Researcher: A proline on the target, a Bacillota acetyltransferase (GNAT) domain-containing protein, lies against aromatic side chains from a 64-residue minibinder.

The target's sequence is: MEYNEFKISDDPSLINLDTIYEFLQKSYWANKRPKEKIRKSIENSLCYGVYHGEKQVGFARVITDYATMYYLADVFIDEEYRGNGIGKKLIEAIINSEDLKDLFGHLCTKDAHTLYEQYHFNRETEKVMIRQPDFLRNR

The starting binder is: NRAERRRLAAAVEASLPEQDRPWFREQLAEFERRQADKITIRWFKQFLRYAMRKVRRRMRARQQ

How do they meet?

Modeller: That proline is target P12, contacted by binder F31 from helix 2 and W43 and Y50 from helix 3. The site also offers backbone groups for hydrogen bonding and acidic residues, including target D10, E43 and D99. All structures and outcomes here are computed predictions, not laboratory measurements.

Researcher: Binder F31 rests against target P12 and S13. Does F31Y damage binding?

Modeller: It does; predicted binding suffers, and the variant has no reliable placement. The added hydroxyl may be hard to accommodate where a plain ring fits.

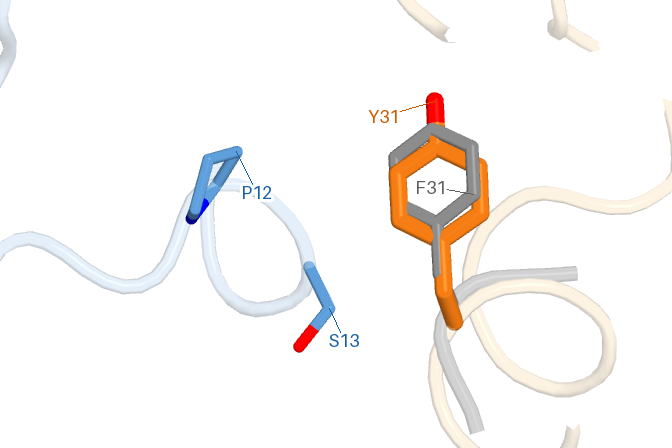
F31Y beside target P12 and S13, with the old side chain gray, the new one orange and target residues blue. Dashes in these pictures mark polar contacts in a single prediction; only those that persist from model to model count as bonds in the text.

Researcher: Binder T40, in the loop before helix 3, hydrogen-bonds to target E43. Is the T40W variant a weaker or stronger partner?

Modeller: Weaker, the prediction suggests, with its contacts uncertain. Tryptophan removes the hydroxyl that probably holds E43 and adds considerable bulk.

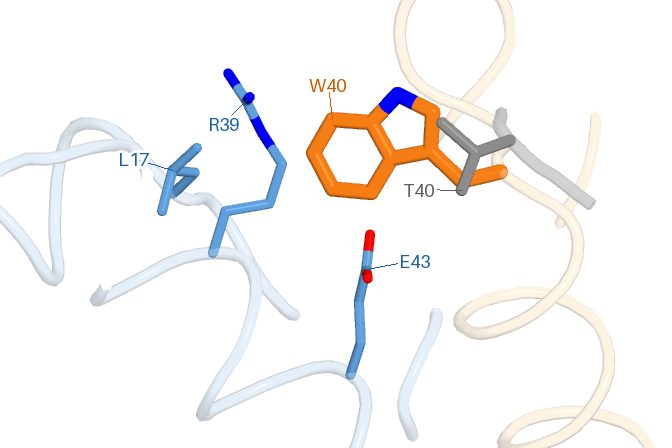
T40W with target L17, R39 and E43.

Researcher: Would T40L, replacing the same E43 partner with leucine, outcompete the starting design?

Modeller: No, it is expected to lose, and no clear binding arrangement emerges. Leucine is smaller than tryptophan, so the missing hydrogen bond may be their shared problem.

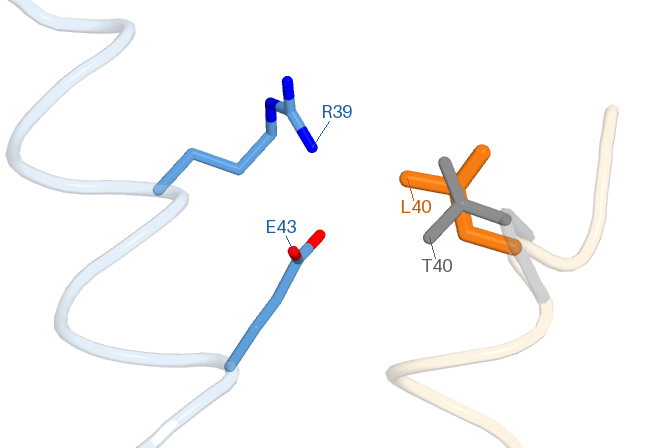
T40L with target R39 and E43.

Researcher: Binder Y50 lies across target D10, D11 and P12. Does Y50S harm binding?

Modeller: It does; modelled binding weakens. The geometry is unresolved, but serine is probably too small to cover that stretch.

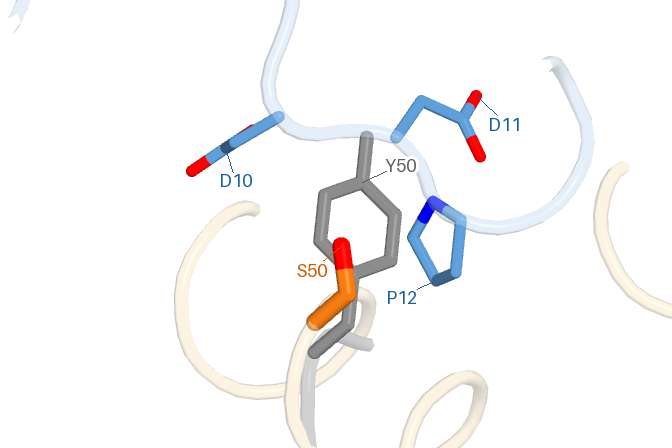
Y50S near target D10, D11 and P12.

Researcher: Binder E30, in helix 2, only grazes target S13. Does E30D make a weaker or stronger partner?

Modeller: Neither, as predicted, so E30 stays. The shorter aspartate keeps the charge and makes no lasting target contact, which suggests a peripheral position.

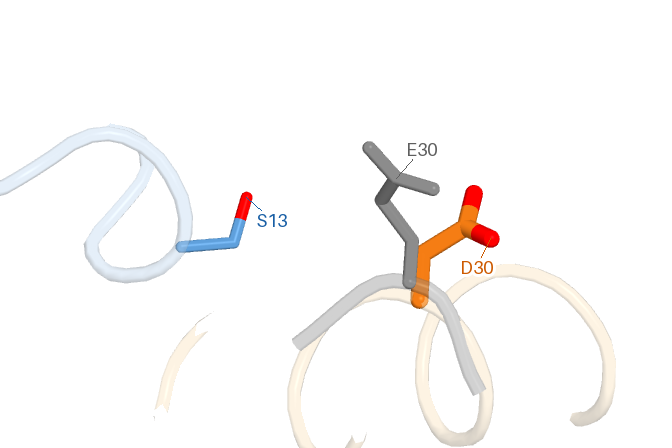
E30D beside target S13.

Researcher: Would Y50I, exchanging the ring over target D10 to P12 for isoleucine, outcompete the start?

Modeller: No, it is predicted to lose, with no dependable pose. A branched hydrophobic side chain seems a poor substitute for a flat ring here.

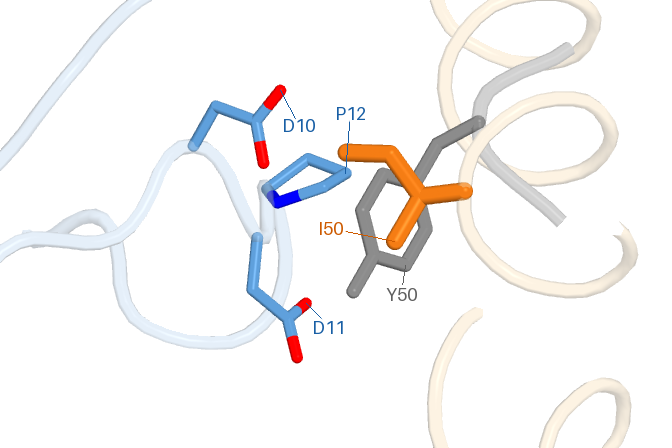
Y50I near target D10, D11 and P12.

Researcher: Binder R53, in helix 3, leans on and hydrogen-bonds to target Y66, and forms a salt bridge with target D99. Does R53Y damage binding?

Modeller: It does; predicted binding suffers badly. Its new contacts are uncertain, but tyrosine lacks the positive charge that complements D99, a likely part of the cost.

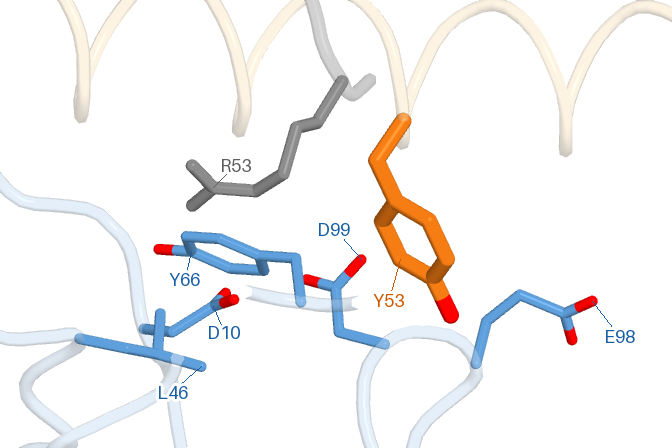
R53Y with target D10, L46, Y66, E98 and D99.

Researcher: Binder Q35, in helix 2, hydrogen-bonds to the backbone of target S13 and I15. Is the Q35Y variant weaker or stronger?

Modeller: Far weaker in the prediction, and it cannot be placed reliably. Glutamine's flexible amide both donates and accepts hydrogen bonds, in a geometry that a bulky phenol probably cannot reproduce.

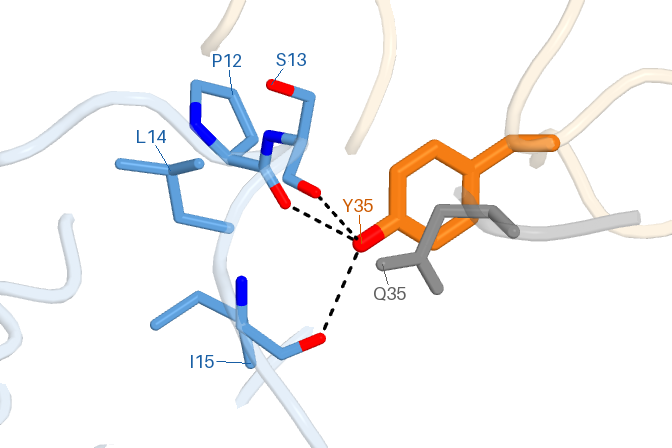
Q35Y with target P12, S13, L14 and I15.

Researcher: Would Y50N, offering an amide where tyrosine covers target D10 to P12, beat the start?

Modeller: No, it is expected to fall behind, and its position on the target is unclear. A small polar group apparently cannot make up for the ring's surface.

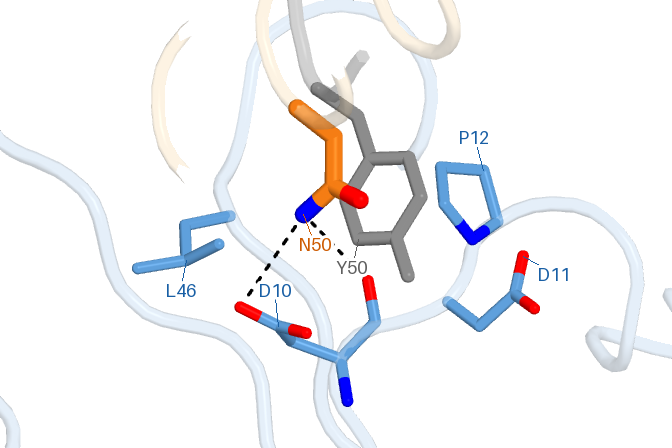
Y50N with target D10, D11, P12 and L46.

Researcher: Does Y50L, putting leucine over that same stretch, hurt binding?

Modeller: It does; computed binding drops, again without a trustworthy pose. Together with isoleucine, this suggests that hydrophobicity alone is insufficient.

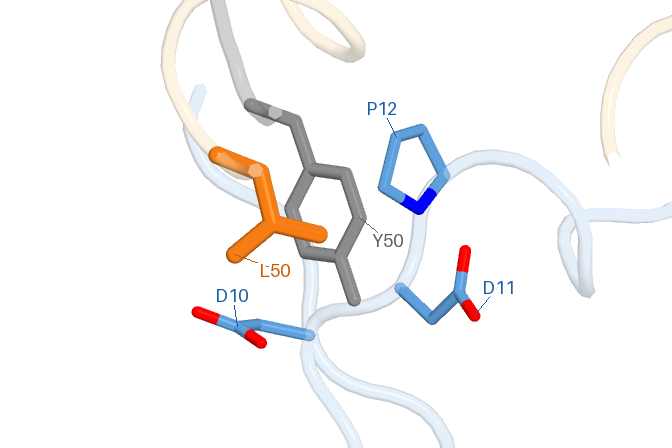
Y50L near target D10, D11 and P12.

Researcher: And Y50W, with tryptophan replacing the tyrosine on target D10 to P12: weaker or stronger?

Modeller: Stronger, the prediction indicates, and it becomes the best design so far. Binder W50 keeps the packing and adds hydrogen bonding to the side chain and backbone of target D10. The indole probably suits this spot by combining a broad face with a well-placed NH donor.

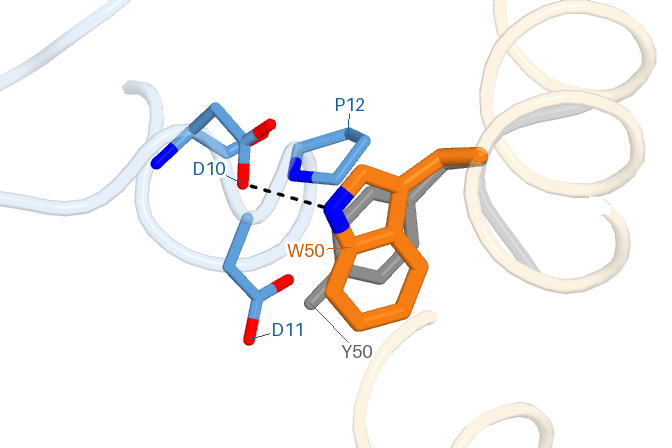
Y50W near target D10, D11 and P12.

Researcher: With W50 carried forward, binder T40 both touches and hydrogen-bonds to target E43. Would T40I outcompete this design?

Modeller: No, it is predicted to lose heavily, with no settled placement. Isoleucine branches as threonine does but lacks the hydroxyl, which again points to a need for a small hydrogen-bonding residue.

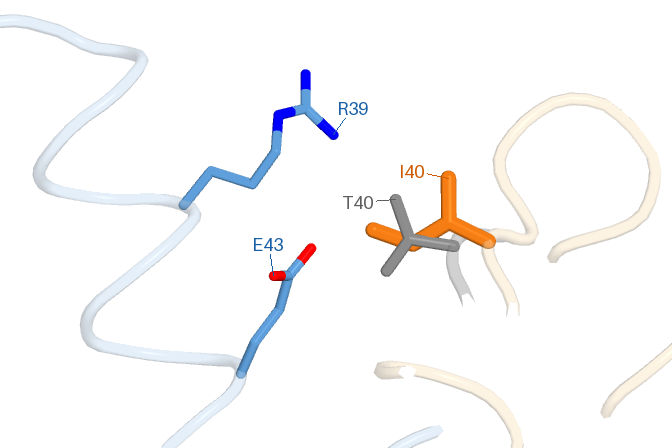
T40I with target R39 and E43.

Researcher: Binder Q46, in helix 3, hydrogen-bonds to the backbone of target S45. Does Q46N damage binding?

Modeller: It doesn't; predicted binding improves, making Y50W+Q46N the best design so far. Binder N46 bonds to the backbone of both target E43 and S45. Shortening the side chain by one methylene seems to position the same amide better.

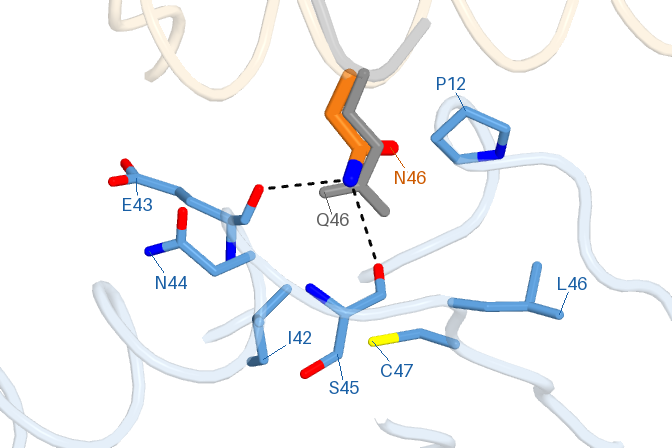
Q46N with target P12 and the stretch from I42 to C47.

Researcher: Binder W50 covers target D10 to P12 and hydrogen-bonds to D10. With N46 present, is the reversion W50Y weaker or stronger?

Modeller: Much weaker, as modelled, so W50 stays. Tyrosine keeps the packing but loses the hydrogen bonding to target D10. Elsewhere, binder R53 gains a salt bridge to D10, while binder R57 loses one to target D99. The indole's hydrogen bonding likely matters, though the shifted charge pairs may contribute.

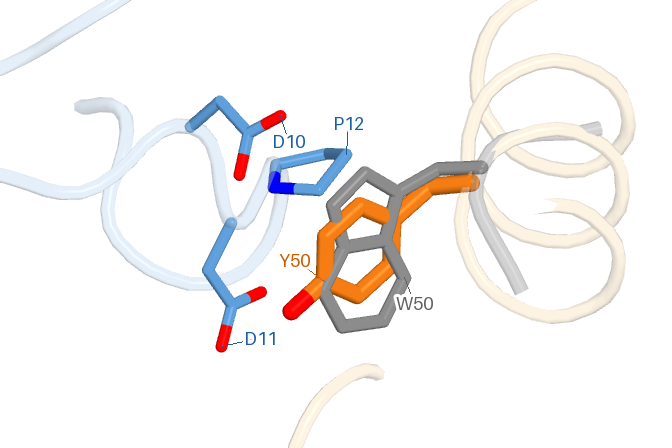
W50Y near target D10, D11 and P12.

Researcher: Binder R57, in helix 3, sits against target E98 as well as pairing with D99. Would R57Q outcompete the best design so far?

Modeller: Plausibly not; they are predicted to be evenly matched, and R57 is retained. Glutamine still touches E98 and hydrogen-bonds to D99, so a neutral polar contact appears sufficient here.

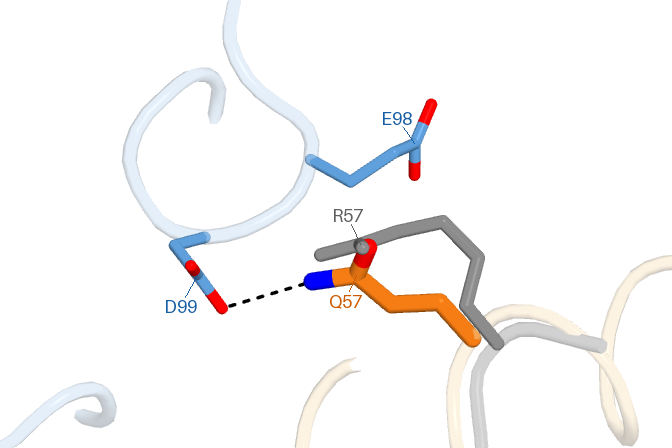
R57Q beside target E98 and D99.

Researcher: Does W50R, replacing the indole on target D10 to P12 with arginine, damage binding?

Modeller: It does; predicted binding falls sharply, leaving no credible pose. A positive charge might seem suited to the target's aspartates, but apparently it cannot replace the rigid aromatic face.

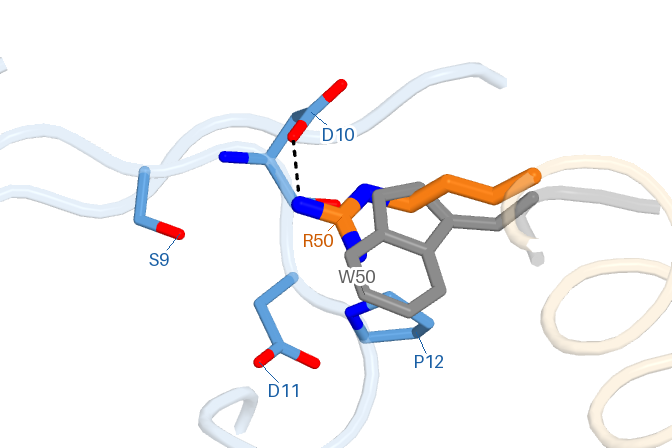
W50R with target S9, D10, D11 and P12.

Researcher: Binder R42, at the beginning of helix 3, rests against target E43 in the best design so far. Is the R42P variant a weaker or stronger partner?

Modeller: Stronger, by prediction, and the mutation is kept. Binder P42 also rests against E43, so the contacts don't explain the gain. Proline often fits the first turn of a helix and may steady the backbone there.

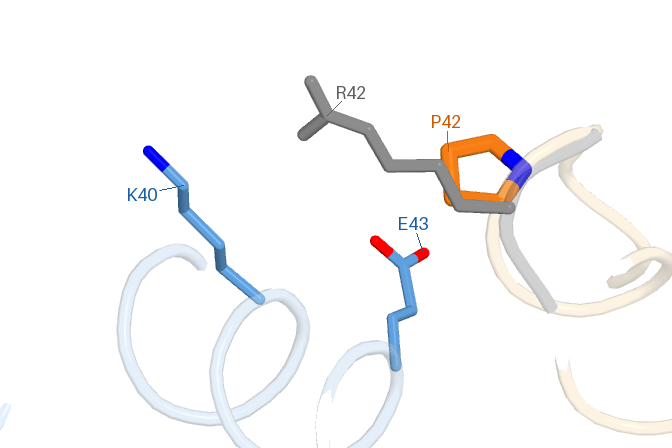
R42P beside target K40 and E43.

Researcher: Which design comes out best overall?

Modeller: Y50W+Q46N+R42P, which has a confidently modelled interface and is predicted to bind far better than the start.

Its sequence is: NRAERRRLAAAVEASLPEQDRPWFREQLAEFERRQADKITIPWFKNFLRWAMRKVRRRMRARQQ

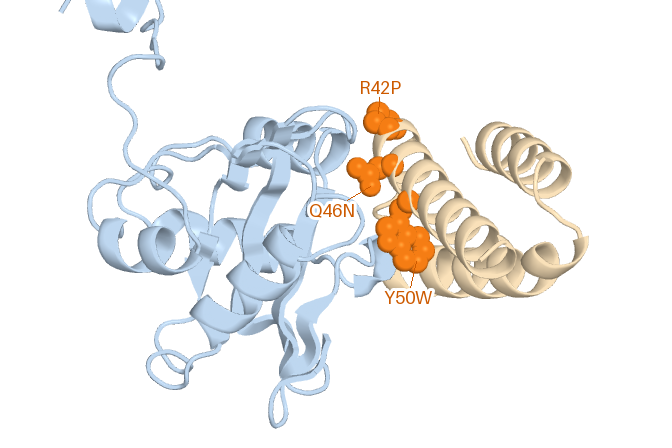
The whole final complex, with the target pale blue, the binder pale orange and side chains that differ from the start as orange spheres.

Researcher: What does this target want from a binder?

Modeller: The predictions favor aromatic surfaces around target P12: phenylalanine at binder position 31, and tryptophan at 50, where it also hydrogen-bonds to target D10. Binder W43 contacts target P12, I15, I42 and E43, though no variant tests it.

Around those rings, they favor closely fitted polar groups: binder Q35 and the shorter N46 for the target's backbone, and T40 for target E43. Proline suits binder position 42. Binder R53 supplies a positive charge beside target Y66 and D99, whereas position 57 accepts arginine or glutamine, and position 30 either acidic residue. Binder R34 and K54 form salt bridges with target E54 and D10 respectively, but their importance is untested.

The predictions argue against tyrosine at binder positions 31, 35 and 53, larger hydrophobic residues at 40, and small, aliphatic or arginine side chains at 50.